# Tuning a helical minibinder against a bacterial response regulator

The target is a response regulator from a bacterial two-component system, possibly just one domain of it.

Target sequence: MKKILCVDDEPGILKVVEVVFQLEGFEVHTALSGYEMFEKLQSLTPDIILLDVLMPGMDGFEVCQKLKAEKETEKIPVVMFSVRCDIKDVERATQAGACRHIPKPVGMDNLVQQIKEVLKEMEQES

Starting design: SPELRLELANKIIRLYNKAFPELKRLKEGAKGNEEFARLYKQHMKILHAQLDEAIKEYDALAAQ

Modelled complex:
Amino acid sequence: MKKILCVDDEPGILKVVEVVFQLEGFEVHTALSGYEMFEKLQSLTPDIILLDVLMPGMDGFEVCQKLKAEKETEKIPVVMFSVRCDIKDVERATQAGACRHIPKPVGMDNLVQQIKEVLKEMEQES
Amino acid sequence: SPELRLELANKIIRLYNKAFPELKRLKEGAKGNEEFARLYKQHMKILHAQLDEAIKEYDALAAQ
Repeated sequence: MKKILCVDDEPGILKVVEVVFQLEGFEVHTALSGYEMFEKLQSLTPDIILLDVLMPGMDGFEVCQKLKAEKETEKIPVVMFSVRCDIKDVERATQAGACRHIPKPVGMDNLVQQIKEVLKEMEQES
Repeated sequence: SPELRLELANKIIRLYNKAFPELKRLKEGAKGNEEFARLYKQHMKILHAQLDEAIKEYDALAAQ
């Protein structure tokens, strides 16, 4: 069973994503902030992180940079999921170490498919 | 009840799926059109309110 950690400061969207991935057979964990995410990572090793950019305090670019700076978390694939989807935002996500950037809004079937694609890619690279 | 929680889970997903085509259309049209940008924000507020109510029902069943 694959573990996904979803990080977003909007509880309603986070619940939709949680429910969708639960129905797809994932073990789903959620966090409303980068701080809550890092707390959970002390006892959880997700297979993939779905990460919003626009969050108060620590934004998703900063969160991703911190994840990639730590040996314990640097190998966890990070997928950005954000209304911020200009070319600059995609480049900044890539520079922060994200492996994919998915614009909001998105169809939930498409979101699930893209997450499964990243997981397949990571299995082939190991 | 696991069956009732599944029905509410599907309702939450259906609320999003029903709103998504219009949200996508308004988001794509918002560049260079302030009315589309305003309508996008308005539709997002309505969706959030609908999701909040459905989530309250979903969580209330889990507490029983």

The 64-residue binder lays two helices against the target. On helix 1, Ile12 and Ile13 cover target Val16, Val19 and Val20, while Tyr16, Phe20, Leu23 and Lys27 follow the target's Lys104–Gly107 loop. On helix 2, His48, Leu51, Ile55 and Asp59 meet the target helix carrying Ile13, Lys15 and Val16.

All structures and binding outcomes here are computed, and none is measured. Each variant is built on the running best and compared with it.

## 1. Lys27Asn

Binder Lys27 rests on target Pro105 and hydrogen-bonds to the Lys104 backbone. Changing it to asparagine is predicted to improve binding greatly, and this becomes the running best. Asn27 keeps only the proline contact, but binder Phe36 now reaches target Val83 and Pro105, and binder Ile12 gains target Val19. The shorter side chain may let the helices settle more snugly.

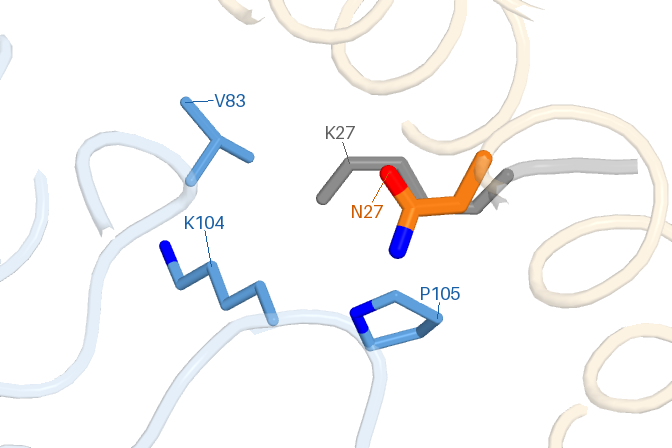
Lys27Asn beside target Val83, Lys104 and Pro105, with the old side chain gray, the new one orange and target residues blue. The close-ups each come from a single predicted structure, whose polar contacts are dashed; some don't hold up in repeat predictions, and the text doesn't count them.

## 2. Asn33Gln

Binder Asn33 lies against target Arg84 and hydrogen-bonds to Asp89. The mutation leaves predicted binding essentially unchanged and is not kept. Gln33 adds hydrogen bonds to target Asp86 and the Cys85 and Asp86 backbone, perhaps gaining little because they replace bonds to water.

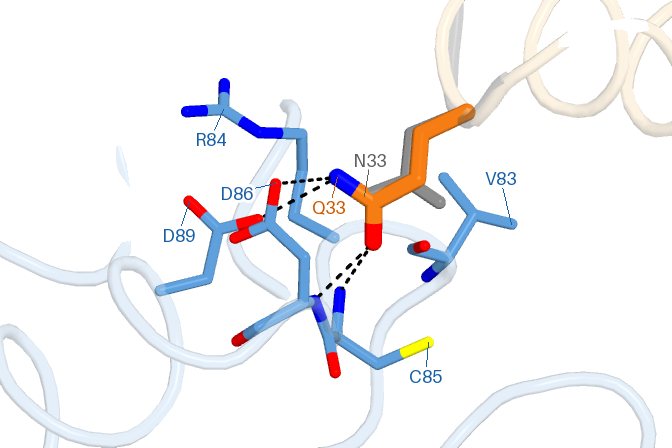
Asn33Gln with target Val83, Arg84, Cys85, Asp86 and Asp89.

## 3. Leu23Ile + Asn27Lys + Glu34Asp

Binder Leu23 and Asn27 both touch target Pro105, while Glu34 has no consistent partner. This variant is far inferior by the score. It cannot be placed reliably on the target, so there are no contacts to read. Restoring Lys27 probably contributes, though the three mutations cannot be separated here.

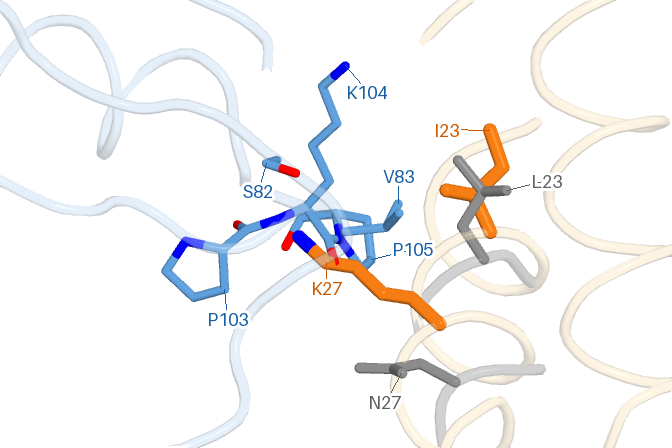
Asn27Lys and Leu23Ile laid onto the earlier pose, near target Val83, Lys104 and Pro105.

## 4. Asn33Gln + Glu34Asp + Leu51Ile

Binder Asn33 contacts target Arg84 and Asp89, Glu34 is unpaired, and Leu51 grazes target Val16. Together the mutations give a better predicted binder, and all three carry forward. Gln33 rebuilds its hydrogen-bond network, Asp34 forms a salt bridge with target Arg84, and Ile51 brushes target Gly12 and Val16. Since Asn33Gln alone is neutral, the new charge pair is a plausible contributor, but it is not isolated.

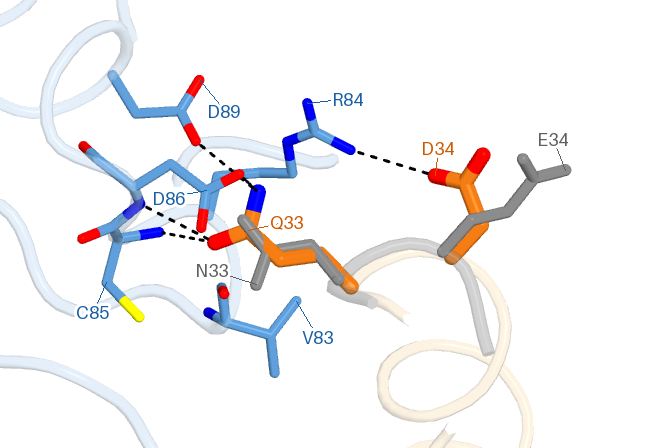
Asn33Gln and Glu34Asp beside target Val83 through Asp86 and Asp89.

## 5. Asn27Ile

Binder Asn27 sits against target Pro105. Isoleucine here is computed to be strongly unfavorable. It still touches the proline, but binder Tyr16 loses target Ile13, and Gln33 loses contacts with target Arg84 and Cys85. With lysine also poorer, the site seems to prefer a compact polar residue.

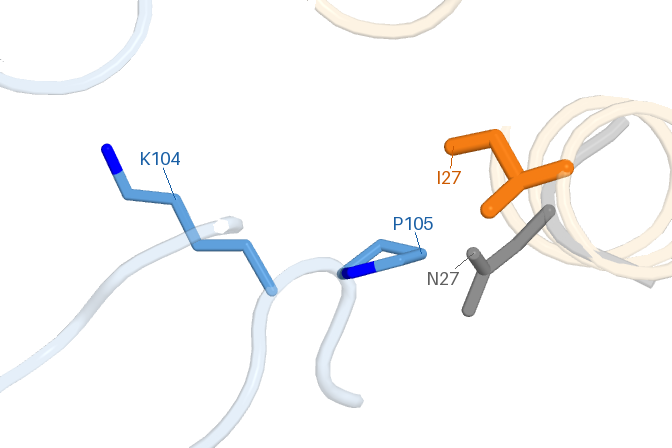
Asn27Ile with target Lys104 and Pro105.

## 6. Met44Asn

Binder Met44 lies across target Glu10 and Ile13. The asparagine variant is a much poorer predicted binder. Asn44 hydrogen-bonds to Glu10 but leaves Ile13, and binder His48 loses target Pro11. One polar bond apparently cannot replace methionine's long nonpolar surface.

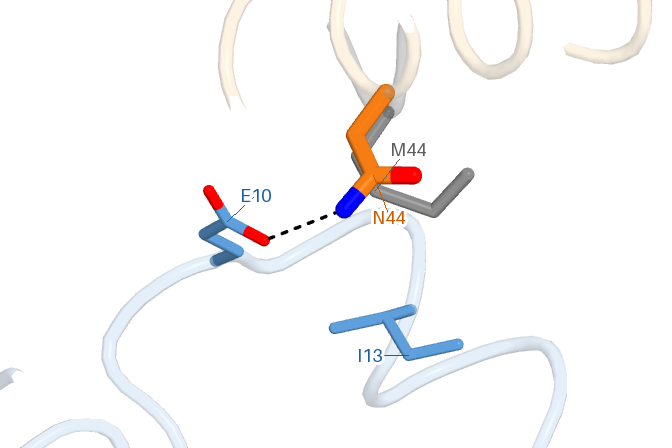
Met44Asn with target Glu10 and Ile13.

## 7. Lys24Leu

Binder Lys24 only skims target Pro105. By the score, leucine is neither superior nor inferior, and the running best stands. Leu24 makes fuller contact with the proline, but extra cover at this edge seems to add little.

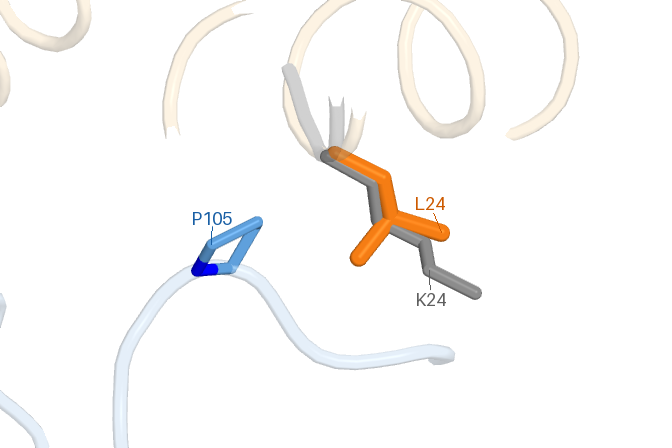
Lys24Leu beside target Pro105.

## 8. Ala9Leu + Asp34Ile + Tyr40Leu

Binder Ala9 touches target Leu23, Asp34 pairs with target Arg84, and Tyr40 lies on target Val83 and Lys104. The combination is predicted to impair binding severely. No dependable pose emerges. Crowding at position 9, the missing charge and the missing aromatic ring are all possible causes.

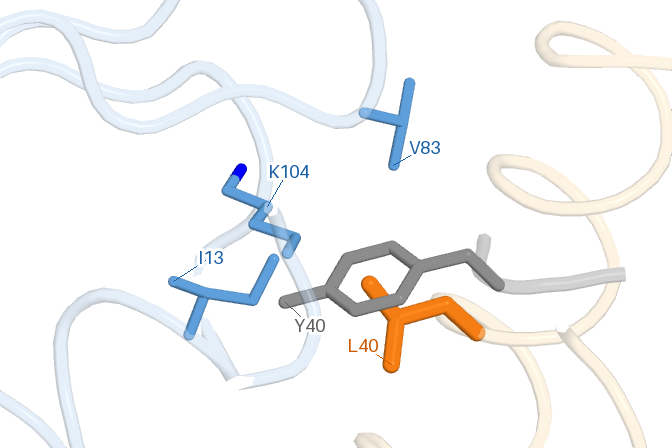
Tyr40Leu with target Ile13, Val83 and Lys104.

## 9. Phe36Leu + Ala37Glu + Ile51Val

Binder Phe36 spans target Val83 and Pro105, Ala37 lightly touches target Leu54 and Val83, and Ile51 brushes target Gly12 and Val16. The result is markedly inferior by the score. Leu36 loses Pro105, Glu37 sets a charge against Leu54, Val51 has no consistent contact, and binder Gln33 drops its hydrogen bonds to target Asp86. Thinner packing and a poorly placed charge may both matter.

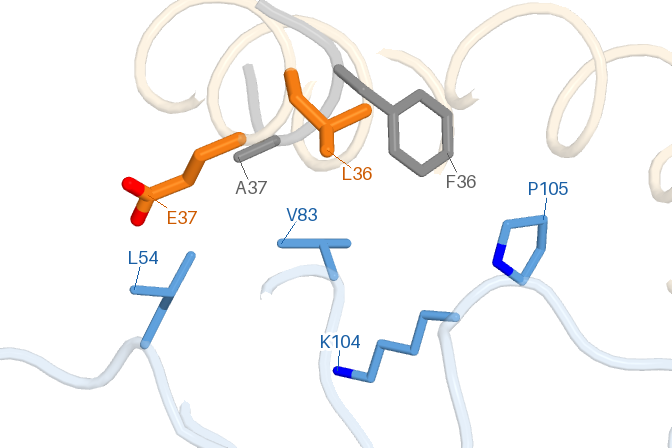
Phe36Leu and Ala37Glu with target Leu54, Val83, Lys104 and Pro105.

## 10. Leu23Ile

Binder Leu23 leans on target Pro105. Swapping it for its isomer is computed to be highly unfavorable. Ile23 keeps that contact, yet binder Tyr16, Met44 and His48 lose target Ile13, Glu10 and Pro11, respectively. Branching next to the backbone may shift how the binder sits, which could also help explain variant 3.

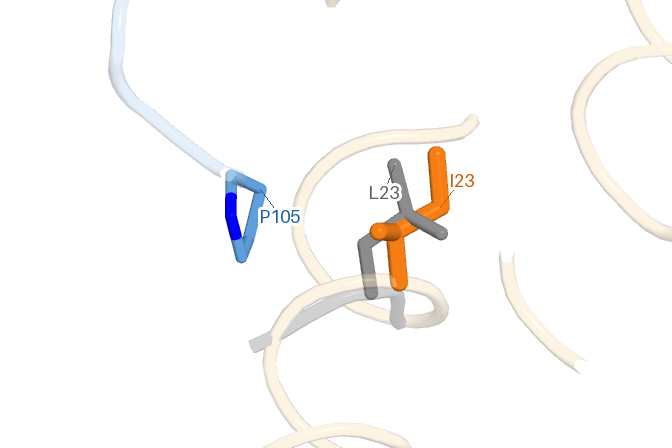
Leu23Ile against target Pro105.

## 11. Asp59Glu

Binder Asp59 forms a salt bridge with target Lys15 but also lies near the like-charged Glu18. Glutamate is predicted to improve binding, making this the running best. Glu59 has no consistent target contact, and binder Ile55 and Tyr58 lose contacts too. Meanwhile binder Ala9, Ile12 and Ile51 engage target Val19, Lys15 and Gly12, respectively. Relieved repulsion and a small repositioning may outweigh the lost bridge.

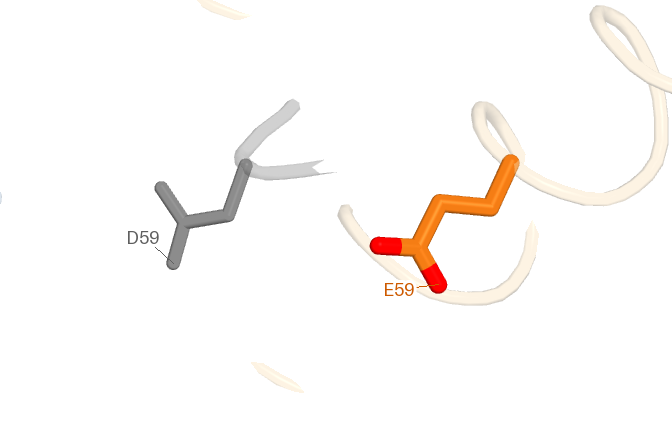
Asp59Glu with the old binder laid onto the new pose and no target residue close enough to draw.

## 12. Ile12Val + Leu23Val + Lys45Glu

Binder Ile12 covers target Lys15, Val16 and Val19, Leu23 meets target Pro105, and Lys45 grazes target Glu10. These mutations make a far poorer predicted binder. Val12 loses Lys15 and Glu45 is unpaired. Val23 keeps Pro105, but binder Asn27 leaves it. Valine branches like the isoleucine of variant 10, so position 23 is one suspect among the three.

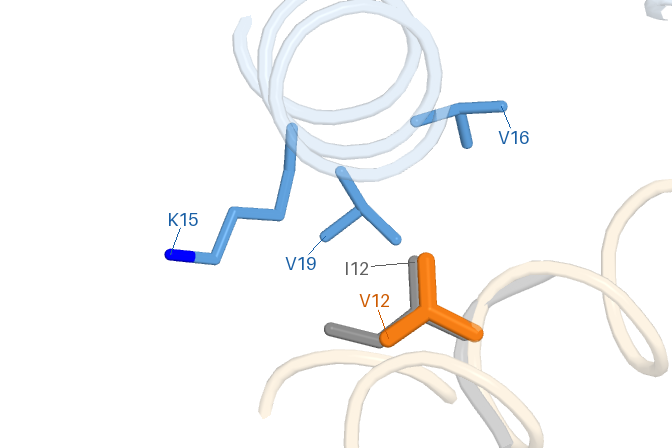
Ile12Val with target Lys15, Val16 and Val19.

## 13. Gln33Tyr + Asp34Trp + Ala37Ile

Binder Gln33 bonds to target Cys85, Asp86 and Asp89, Asp34 pairs with target Arg84, and Ala37 touches target Val83. The variant is inferior by the score. Tyr33 bonds to Arg84 and Asp89, and Ile37 adds target Leu54, but Trp34 finds no partner and binder Lys41 loses its salt bridge to target Asp9. The extra bulk apparently does not repay the lost polar contacts.

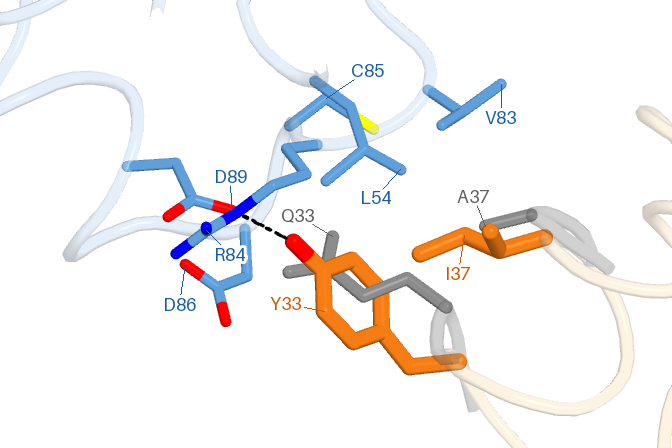
Gln33Tyr and Ala37Ile with target Leu54, Val83 through Asp86, and Asp89.

## 14. Ile12Leu

Binder Ile12 sits over target Lys15, Val16 and Val19. Leucine in its place is predicted to impair binding. Leu12 misses Val16, and binder Met44 loses target Ile13. Shape seems to matter, since neither leucine nor valine reaches all three of isoleucine's partners.

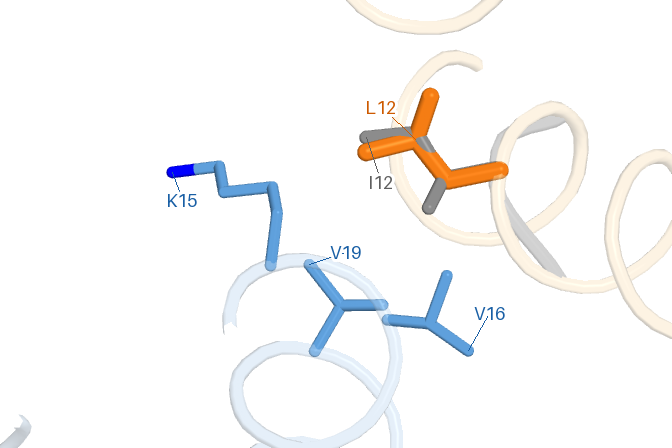
Ile12Leu with target Lys15, Val16 and Val19.

## 15. Ile13Leu + Asp34Glu + Phe36Tyr

Binder Ile13 contacts target Val19 and Val20, Asp34 pairs with target Arg84, and Phe36 spans target Val83 and Pro105. This set is computed to be unfavorable. Leu13 trades Val19 for target Met108, Glu34 loses the salt bridge, and Tyr36 leaves Pro105 to bond with the target Lys104 backbone. Binder Met44 also loses target Glu10 and Ile13. Similar chemistry evidently need not give the same fit, though no single mutation can be blamed.

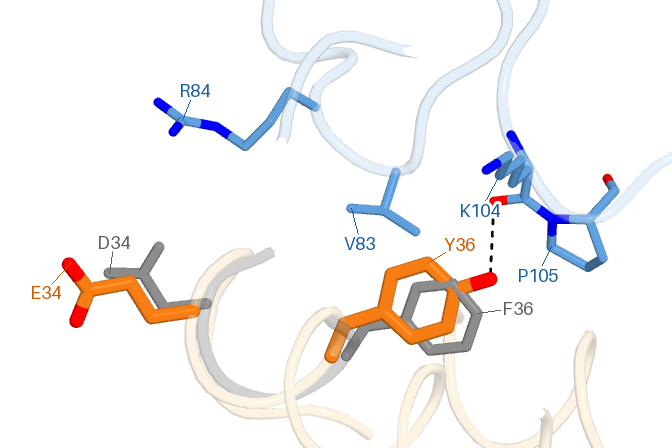
Phe36Tyr and Asp34Glu with target Val83, Arg84, Lys104 and Pro105.

## 16. Tyr16Leu + Phe20Met + Gln33Asn

Binder Tyr16 touches target Ile13, Val16 and Met108 and hydrogen-bonds to the Val106 backbone. Phe20 covers target Pro105–Gly107, and Gln33 engages target Arg84–Asp86 and Asp89. The variant is a much poorer predicted binder. Its placement is too uncertain to interpret, but losing two central rings is the likelier cause, since asparagine and glutamine at 33 performed alike earlier.

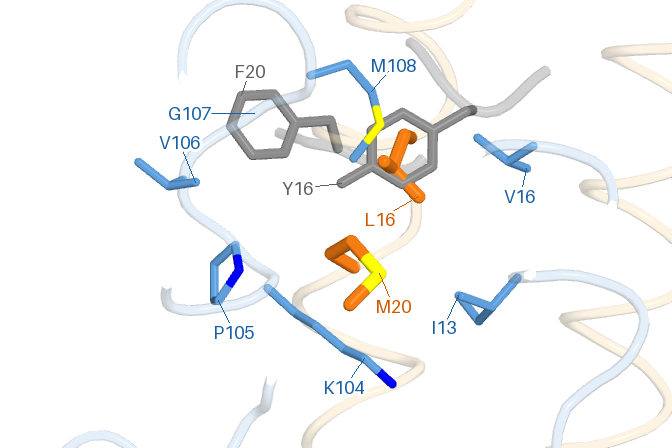
Tyr16Leu and Phe20Met with target Ile13, Val16 and Lys104 through Met108.

## 17. Tyr16Trp

Binder Tyr16 combines nonpolar packing with its bond to the target Val106 backbone. Tryptophan is computed to make no real difference and is not adopted. Trp16 retains target Ile13, Val16 and Met108 but lacks the hydrogen bond, and binder Ala9 loses target Val19. Aromatic bulk may count for more here than the hydroxyl.

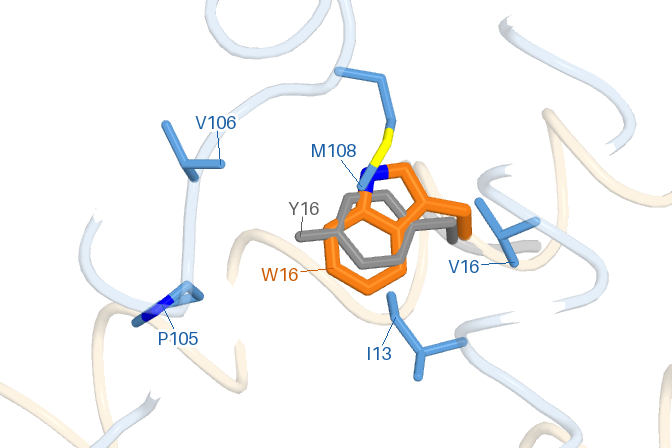
Tyr16Trp with target Ile13, Val16, Pro105, Val106 and Met108.

## The resulting design and what the target wants

The overall best is variant 11, which carries Lys27Asn + Asn33Gln + Glu34Asp + Leu51Ile + Asp59Glu. It is a far better predicted binder than the start, with a confidently modelled interface.

Final design: SPELRLELANKIIRLYNKAFPELKRLNEGAKGQDEFARLYKQHMKILHAQIDEAIKEYEALAAQ

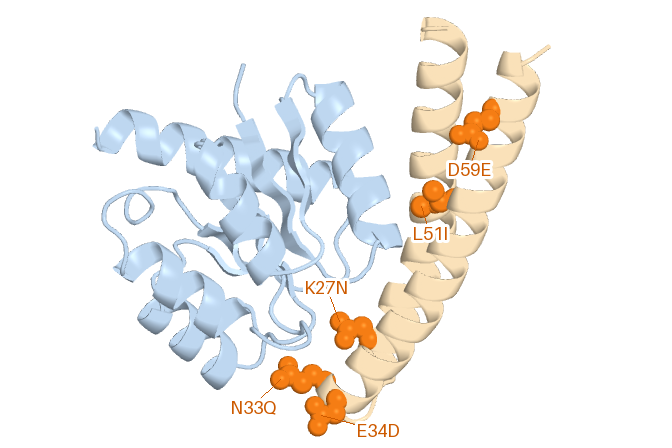
The final complex, with the target pale blue, the binder pale orange and side chains that differ from the start as orange spheres.

The predictions favor a closely fitted nonpolar core. Single mutations support binder Ile12 over target Val16 and Val19, Met44 against target Ile13, and Leu23 and a compact polar Asn27 at target Pro105. Binder position 16 accepts tyrosine or tryptophan. Binder Ile13, Phe20, Phe36 and Tyr40 also carry the interface, though they were changed only in combinations.

Around that core, the favored design places Gln33 by target Asp86 and Asp89, Asp34 opposite target Arg84, and Lys41 opposite target Asp9 and Glu10. At binder position 59, glutamate is preferred even without a salt bridge.

The predictions argue against isoleucine, and probably valine, at binder position 23, lysine or isoleucine at 27, and a short polar residue at 44. They also caution against giving up the aromatic rings. Extra hydrogen bonds or edge contacts alone bring no predicted gain here, while even a swap between isomers can unsettle the core.